The target is the eukaryotic 13 kDa ribonucleoprotein-associated protein.

Target sequence: MSAPNPKAFPLADAALTQQILDVVQQAANLRQLKKGANEATKTLNRGISEFIIMAADCEPIEILLHLPLLCEDKNVPYVFVPSRVALGRACGVSRPVIAASITTNDASAIKTQIYAVKDKIETLLI

Starting nanobody, numbered sequentially along the chain: QVQLVESGGGLVQAEGSLRLSCLVSGDFDSVYALGWYRQAPGKQREFVARISRRGNTRYADSVRGRFTISKDNSKKTLYLQMGSLQPEDTAVYYCRLLRYRPYWGQGTQVTVSS

Predicted structure:
Amino acid sequence: MSAPNPKAFPLADAALTQQILDVVQQAANLRQLKKGANEATKTLNRGISEFIIMAADCEPIEILLHLPLLCEDKNVPYVFVPSRVALGRACGVSRPVIAASITTNDASAIKTQIYAVKDKIETLLI
Amino acid sequence: QVQLVESGGGLVQAEGSLRLSCLVSGDFDSVYALGWYRQAPGKQREFVARISRRGNTRYADSVRGRFTISKDNSKKTLYLQMGSLQPEDTAVYYCRLLRYRPYWGQGTQVTVSS
């Protein structure tokens, strides 16, 4: 295992990563997920993103780095997970995914789980 | 290299006001966000306020309505206007710069007496 990219801040630990990937999978099943850096950017600009997930093993990682900036401007939590392959699997696709967005739905069956993850991400941003 | 220097702390009576400043040396334009955090004796450092590159602000619930974060890009300075201060606001206040990782200042002491 190579060392994590220092620009992949904040990086979720193993326990939080599993919690995030579980929420991503449920969001995909409920069609509350957009996949890809461009789609994530669109959800941020539209104000419909709950939080953004990025993959720390994206190379070059610089193609993702407009997302932390935009998230800070939109007050949307953001986090890196270690593996784009694992993120792709959670998104329900057979290809790697380098970024994804959990979208807003006030009636969502997973609203509590989404907010629990958002709270944990805020702790990492210290 | 980035340096952060806080100033403006001191002793103030309850219900008083203070303005903290944080001078940033180094690259100011590529910063994701700037913020204020505080740490009281025996407690963990906690979030106070954050301002994004484009000027959008966020506050901890405990300070909302009493504190105002702002910045002056031309002076490379971050500010925290603190009003209606209470003894529980007593802490060391830290300036934080976020650019792919957090950078911290040395801190400035704020003491609120009754």

All structures and outcomes here are computed predictions that have not been checked by measurement.

Trial 1 is R58Q + P102H. The binder's Arg58 touches target Asn75 and forms a salt bridge with Glu122, while its Pro102 rests on target Phe9. Is predicted binding tighter, looser or the same?

Result: Much looser, so the starting design remains the template, the best design so far. The variant cannot be placed reliably. Losing the salt bridge or proline's rigidity could be responsible.

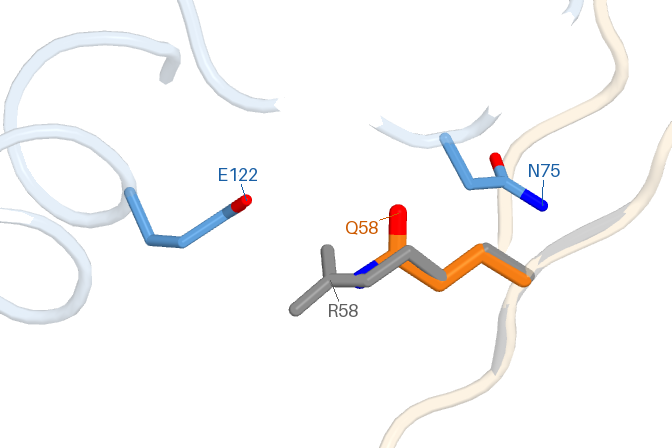
R58Q overlaid on the template's pose near target Asn75 and Glu122, with the old side chain gray, the new one orange and target residues blue. Only one of the repeated predictions is pictured each time, with dashes for its possible hydrogen bonds; the text counts only contacts that most of the models share.

Trial 2 is Y100W + R101F + P102I, in CDR3. Tyr100 lies against target Lys7, Arg101 grazes target Phe9, and Pro102 rests on that same ring. Is the change predicted to be neutral for binding?

Result: No, it's detrimental. Trp100 and Ile102 keep the old partners, and Phe101 reaches target Pro6, so the contacts do not explain the loss.

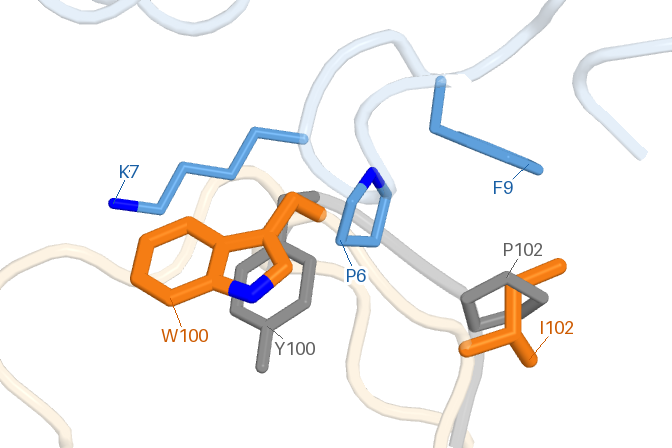
Y100W and P102I with target Pro6, Lys7 and Phe9.

Trial 3 is R54A. In CDR2, Arg54 leans on target Asp73 and hydrogen-bonds to it through its own backbone. Is modelled binding tighter or looser afterward?

Result: Neither, really, and the template stays. Ala54 loses the packing but keeps the backbone bond, which may be why arginine is dispensable. Binder Leu98 also gains contact with target Glu72.

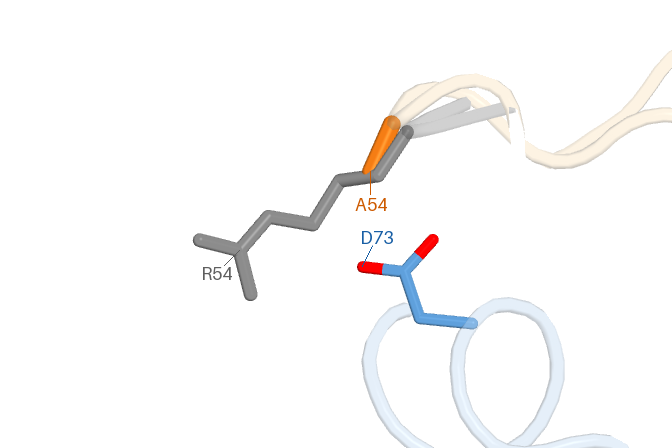
R54A beside target Asp73.

Trial 4 is L98Y. The binder's Leu98 sits against target Phe9. Does the mutation give better predicted affinity than the template has?

Result: No, poorer affinity. Tyr98 still meets Phe9, and both it and binder Arg96 now press on target Leu125. Despite the added contact, a larger, more polar ring may suit this spot less well than leucine.

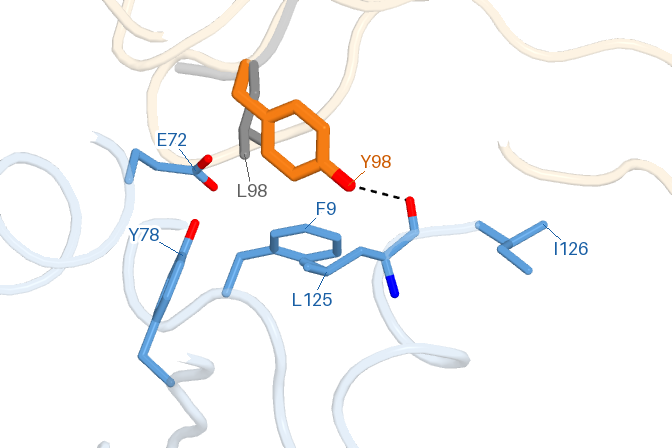
L98Y among target Phe9, Glu72, Tyr78, Leu125 and Ile126.

Trial 5 is S52F + L98Q + Y100T. Binder Ser52 touches target Glu72 and hydrogen-bonds to Asp73; Leu98 and Tyr100 meet target Phe9 and Lys7, respectively. How is the variant expected to fare against the template?

Result: It fares far worse, with no dependable binding arrangement. Crowding at position 52 and lost nonpolar surface in CDR3 are both plausible causes.

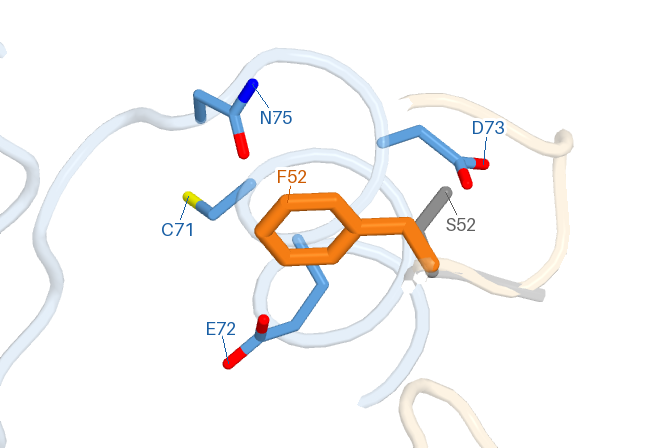
S52F overlaid on the template's pose near target Cys71, Glu72, Asp73 and Asn75.

Trial 6 is S52G. Binder Ser52 fits against target Glu72 and Asp73, hydrogen-bonding to the latter. What is the predicted verdict: tighter, looser or the same?

Result: Looser. Gly52 makes no lasting contact, and binder Ala33 loses touch with target Glu72. Serine's small hydroxyl side chain probably helps seat the binder on this acidic patch.

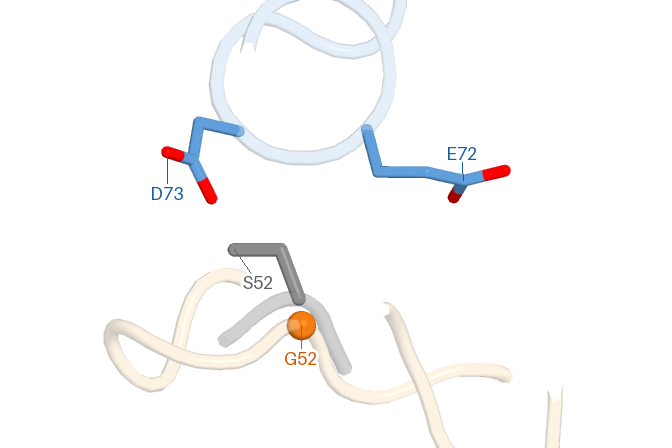
S52G with target Glu72 and Asp73.

Trial 7 is N56S + L98A + Y100F. Binder Asn56 touches target Asp73 and bonds to its backbone, while Leu98 and Tyr100 lie on target Phe9 and Lys7. Is this neutral for computed binding?

Result: No, it's strongly detrimental. Ser56 and Phe100 preserve the contacts, but Ala98 falls short of Phe9. That gap is a likely cause, though the mutations are not tested separately.

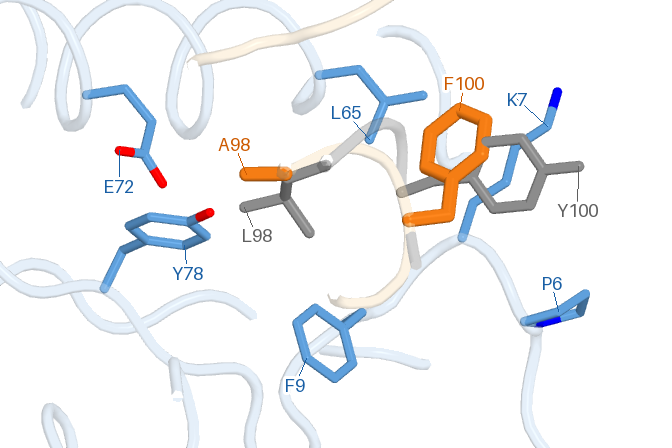
Y100F and L98A near target Lys7, Phe9 and their neighbors.

Trial 8 is S52W + R53G + R96E. Binder Ser52 meets target Glu72 and Asp73, Arg53 touches target Leu69, and Arg96 hydrogen-bonds to the backbone of target Leu125. Should we expect tighter or looser binding?

Result: Far looser, in a different modelled pose. Trp52 lies on target Glu122, while Gly53 and Glu96 only brush target Asn75 and Leu125. Added bulk, lost packing or charge reversal could each upset the original fit.

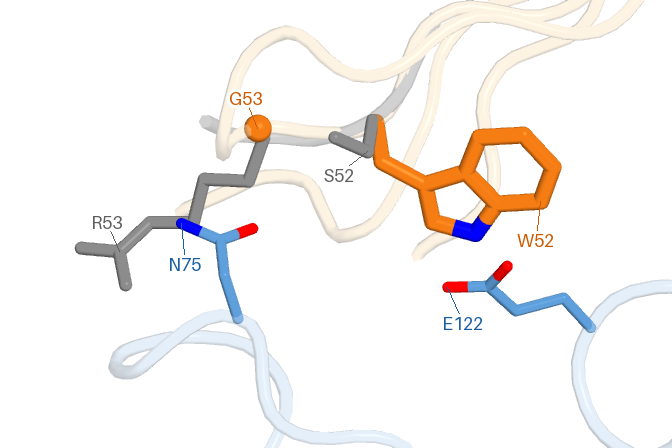
S52W and R53G near target Asn75 and Glu122, with the old binder overlaid on the new pose.

Trial 9 is A33P + R101Q. Binder Ala33 contacts target Glu72, and Arg101 skims target Phe9. Does predicted affinity improve on the template's?

Result: No, it is much poorer, and no convincing pose emerges. Proline may distort the CDR1 backbone, but a contribution from Gln101 cannot be excluded.

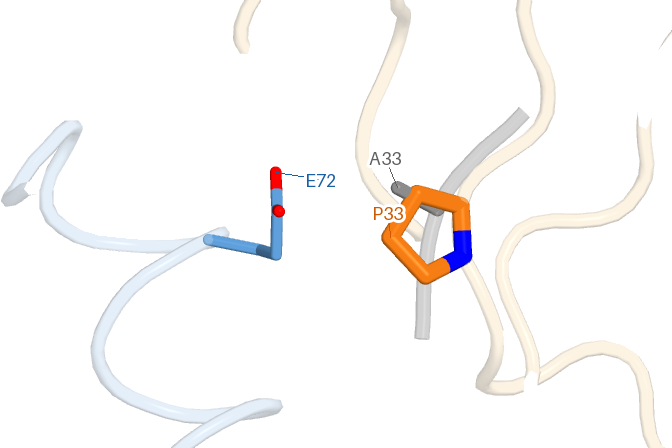
A33P beside target Glu72.

Trial 10 is R50L + R58I + Y100F. Binder Arg50 forms salt bridges with target Glu72 and Glu122. Arg58 also pairs with Glu122 and touches target Asn75, and Tyr100 meets target Lys7. How does this variant fare in the prediction?

Result: It fares far worse, and its placement is uncertain. Removing two positive charges that face acidic residues is a plausible reason.

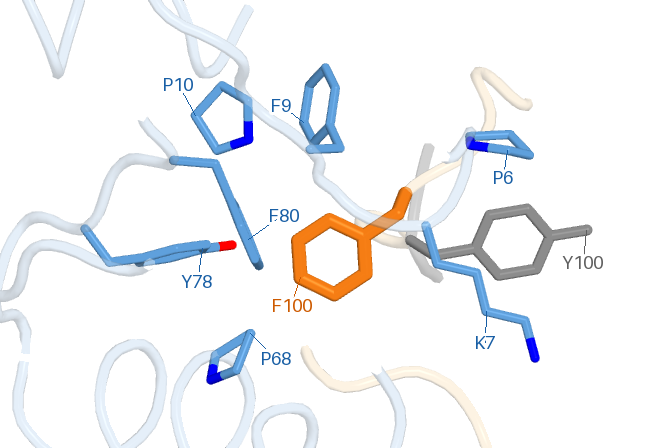
Y100F overlaid on the template's pose, with target residues including Lys7, Phe9 and Tyr78.

Trial 11 is Y32R. In CDR1, Tyr32 rests on Pro68 and Leu69 of a target helix. Is computed binding tighter, looser or unchanged?

Result: Tighter, and this becomes the template. Arg32 keeps both contacts, adds target Tyr78 and hydrogen-bonds to the backbone of target Lys7 and Phe9. Its long stem and hydrogen-donating tip appear to link helix and loop, outweighing binder Asn56's lost bond to the target Asp73 backbone.

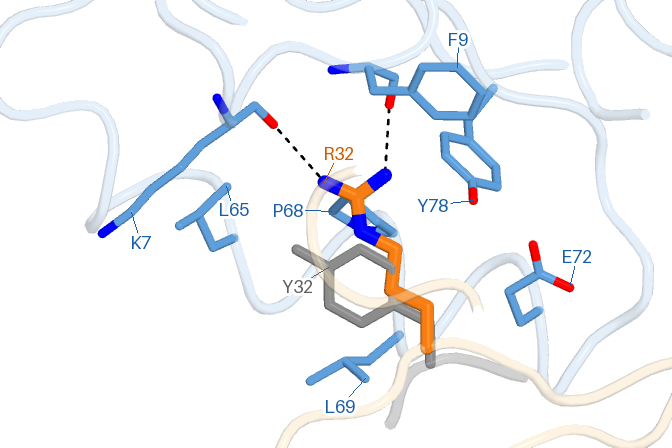
Y32R with target Lys7, Phe9, Pro68, Leu69 and Tyr78.

Trial 12 is L98H + Y100I. Binder Leu98 and Tyr100 still lie against target Phe9 and Lys7. Is the pair neutral for predicted binding?

Result: No, it's highly detrimental, leaving no trustworthy pose. Polar histidine may be a poor partner for Phe9, and isoleucine may not substitute for tyrosine's flat ring.

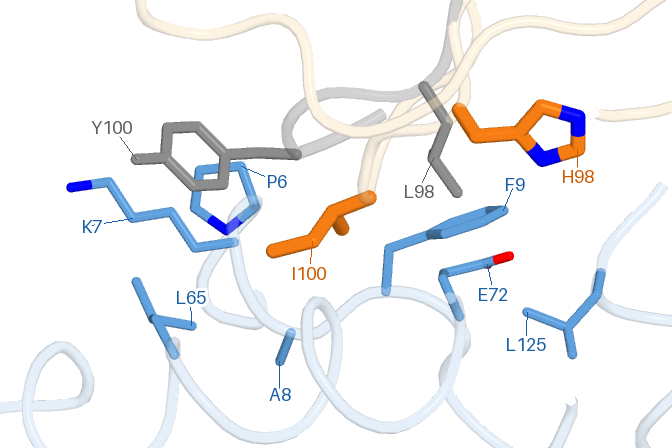
Y100I and L98H overlaid on the template's pose near target Lys7, Phe9, Leu65 and Leu125.

Trial 13 is S30Y + V31I. In CDR1, Ser30 has no stable target contact, and Val31 only grazes target Leu69. Is the prediction tighter or looser binding?

Result: Tighter, and both mutations join the template. Tyr30 covers target Leu65 and Leu69 and hydrogen-bonds to the Leu65 backbone, while Ile31 remains marginal. The ring on this nonpolar patch probably helps, though its effect is not isolated.

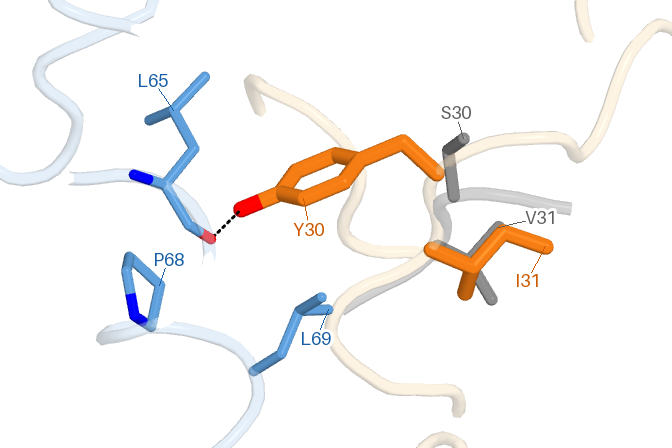
S30Y and V31I with target Leu65, Pro68 and Leu69.

Trial 14 is I31V + N56S. Binder Ile31 brushes target Leu69, and in this template Asn56 hydrogen-bonds to both the side chain and backbone of target Asp73. Does the variant have better predicted affinity?

Result: No, poorer affinity. Val31 still brushes Leu69, but Ser56 lacks the bond to Asp73's side chain, and binder Tyr30 loses its hold on both target leucines. Ile31 may help position Tyr30, or asparagine's reach may matter.

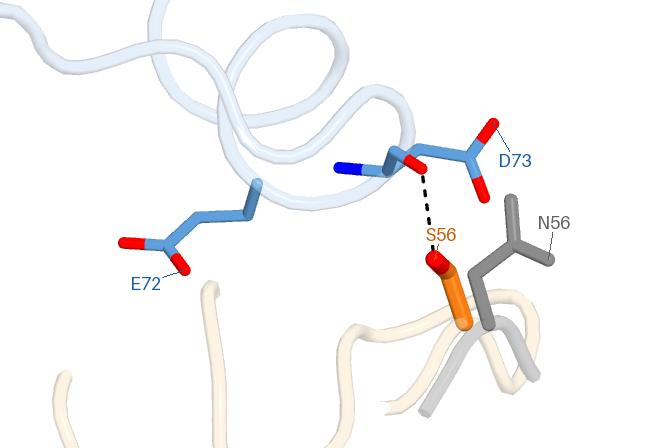
N56S near target Glu72 and Asp73.

Trial 15 is A33S + R53S + R54F. Binder Ala33, Arg53 and Arg54 touch target Glu72, Leu69 and Asp73, respectively. How is the variant predicted to fare against the template?

Result: It fares better, and all three are carried forward. Ser33 hydrogen-bonds to Glu72, and Phe54 spans Asp73 and Leu69, which Ser53 now hardly reaches. Binder Arg32 and Arg50 gain hydrogen bonds to target Tyr78 and Asn75, while Ser52 loses contact with Glu72. The new bonds and aromatic packing may both contribute.

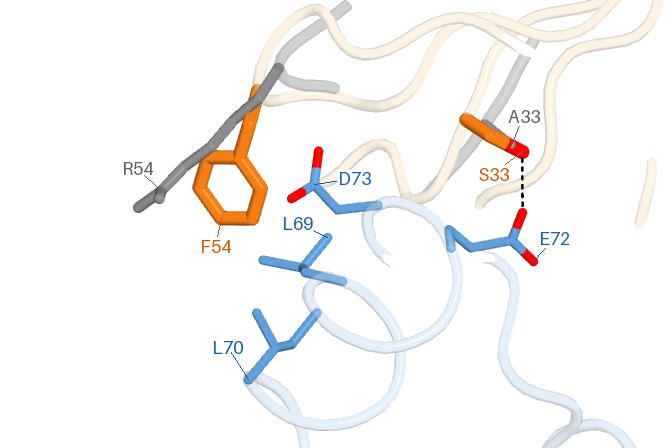
R54F and A33S with target Leu69, Leu70, Glu72 and Asp73.

Trial 16 is Y30E + R50Y. Binder Tyr30 holds target Leu65 and Leu69, while Arg50 forms a salt bridge with target Glu72 and a hydrogen bond with Asn75. What is the verdict on modelled binding: tighter, looser or the same?

Result: Much looser. Glu30 finds no steady partner, and Tyr50 merely rests on Glu72. Binder Arg32 and Tyr100 also lose their packing against target Tyr78 and Leu65. Placing a charge by the leucines and removing the salt bridge probably both hurt.

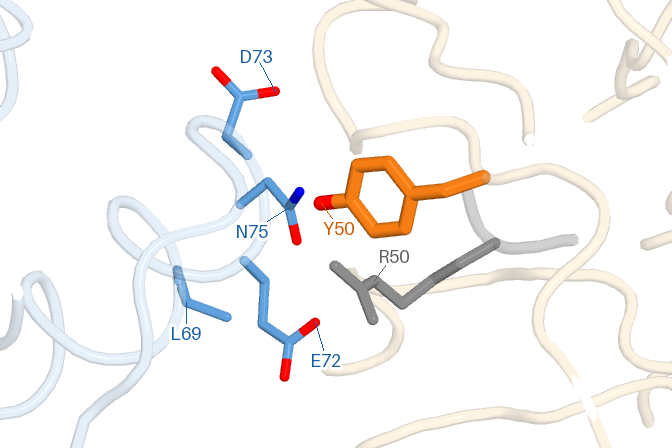
R50Y among target Leu69, Glu72, Asp73 and Asn75.

The best design carries S30Y + V31I + Y32R + A33S + R53S + R54F and is predicted to bind far better than the start, with a confidently modelled interface.

Final sequence: QVQLVESGGGLVQAEGSLRLSCLVSGDFDYIRSLGWYRQAPGKQREFVARISSFGNTRYADSVRGRFTISKDNSKKTLYLQMGSLQPEDTAVYYCRLLRYRPYWGQGTQVTVSS

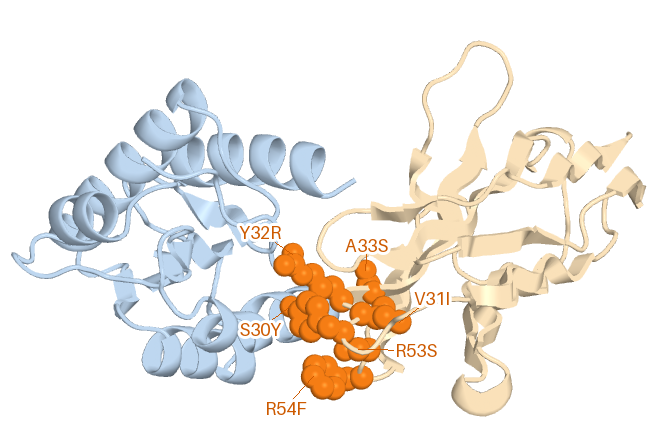
The final complex, with the target pale blue, the binder pale orange and side chains that differ from the start as orange spheres.

For this target, the predictions favor a binder that covers the helix's nonpolar patch and offers polar partners to its acidic residues. Arg32, the only gain shown by a single mutation, joins target Pro68, Leu69 and Tyr78 to the backbone of Lys7 and Phe9. Aromatic rings at binder positions 30 and 54 cover target Leu65 and Leu69, perhaps supported by Ile31. Around target Glu72, Asp73 and Asn75, the favored binder has small serines at 33 and 52, asparagine at 56 and arginines at 50 and 58. In CDR3, it keeps Leu98 and Pro102 on target Phe9, Tyr100 on target Lys7 and Leu65, and Arg96 at the target Leu125 backbone.

The predictions argue against glycine at binder position 52 and tyrosine at 98. With less certainty, because the mutations come in groups, they also disfavor bulk at 52, small or polar residues at 98, proline at 33, acidic residues at 30 or 96, and removal of Arg50, Arg58 or Pro102. Extra contact alone does not ensure better predicted binding.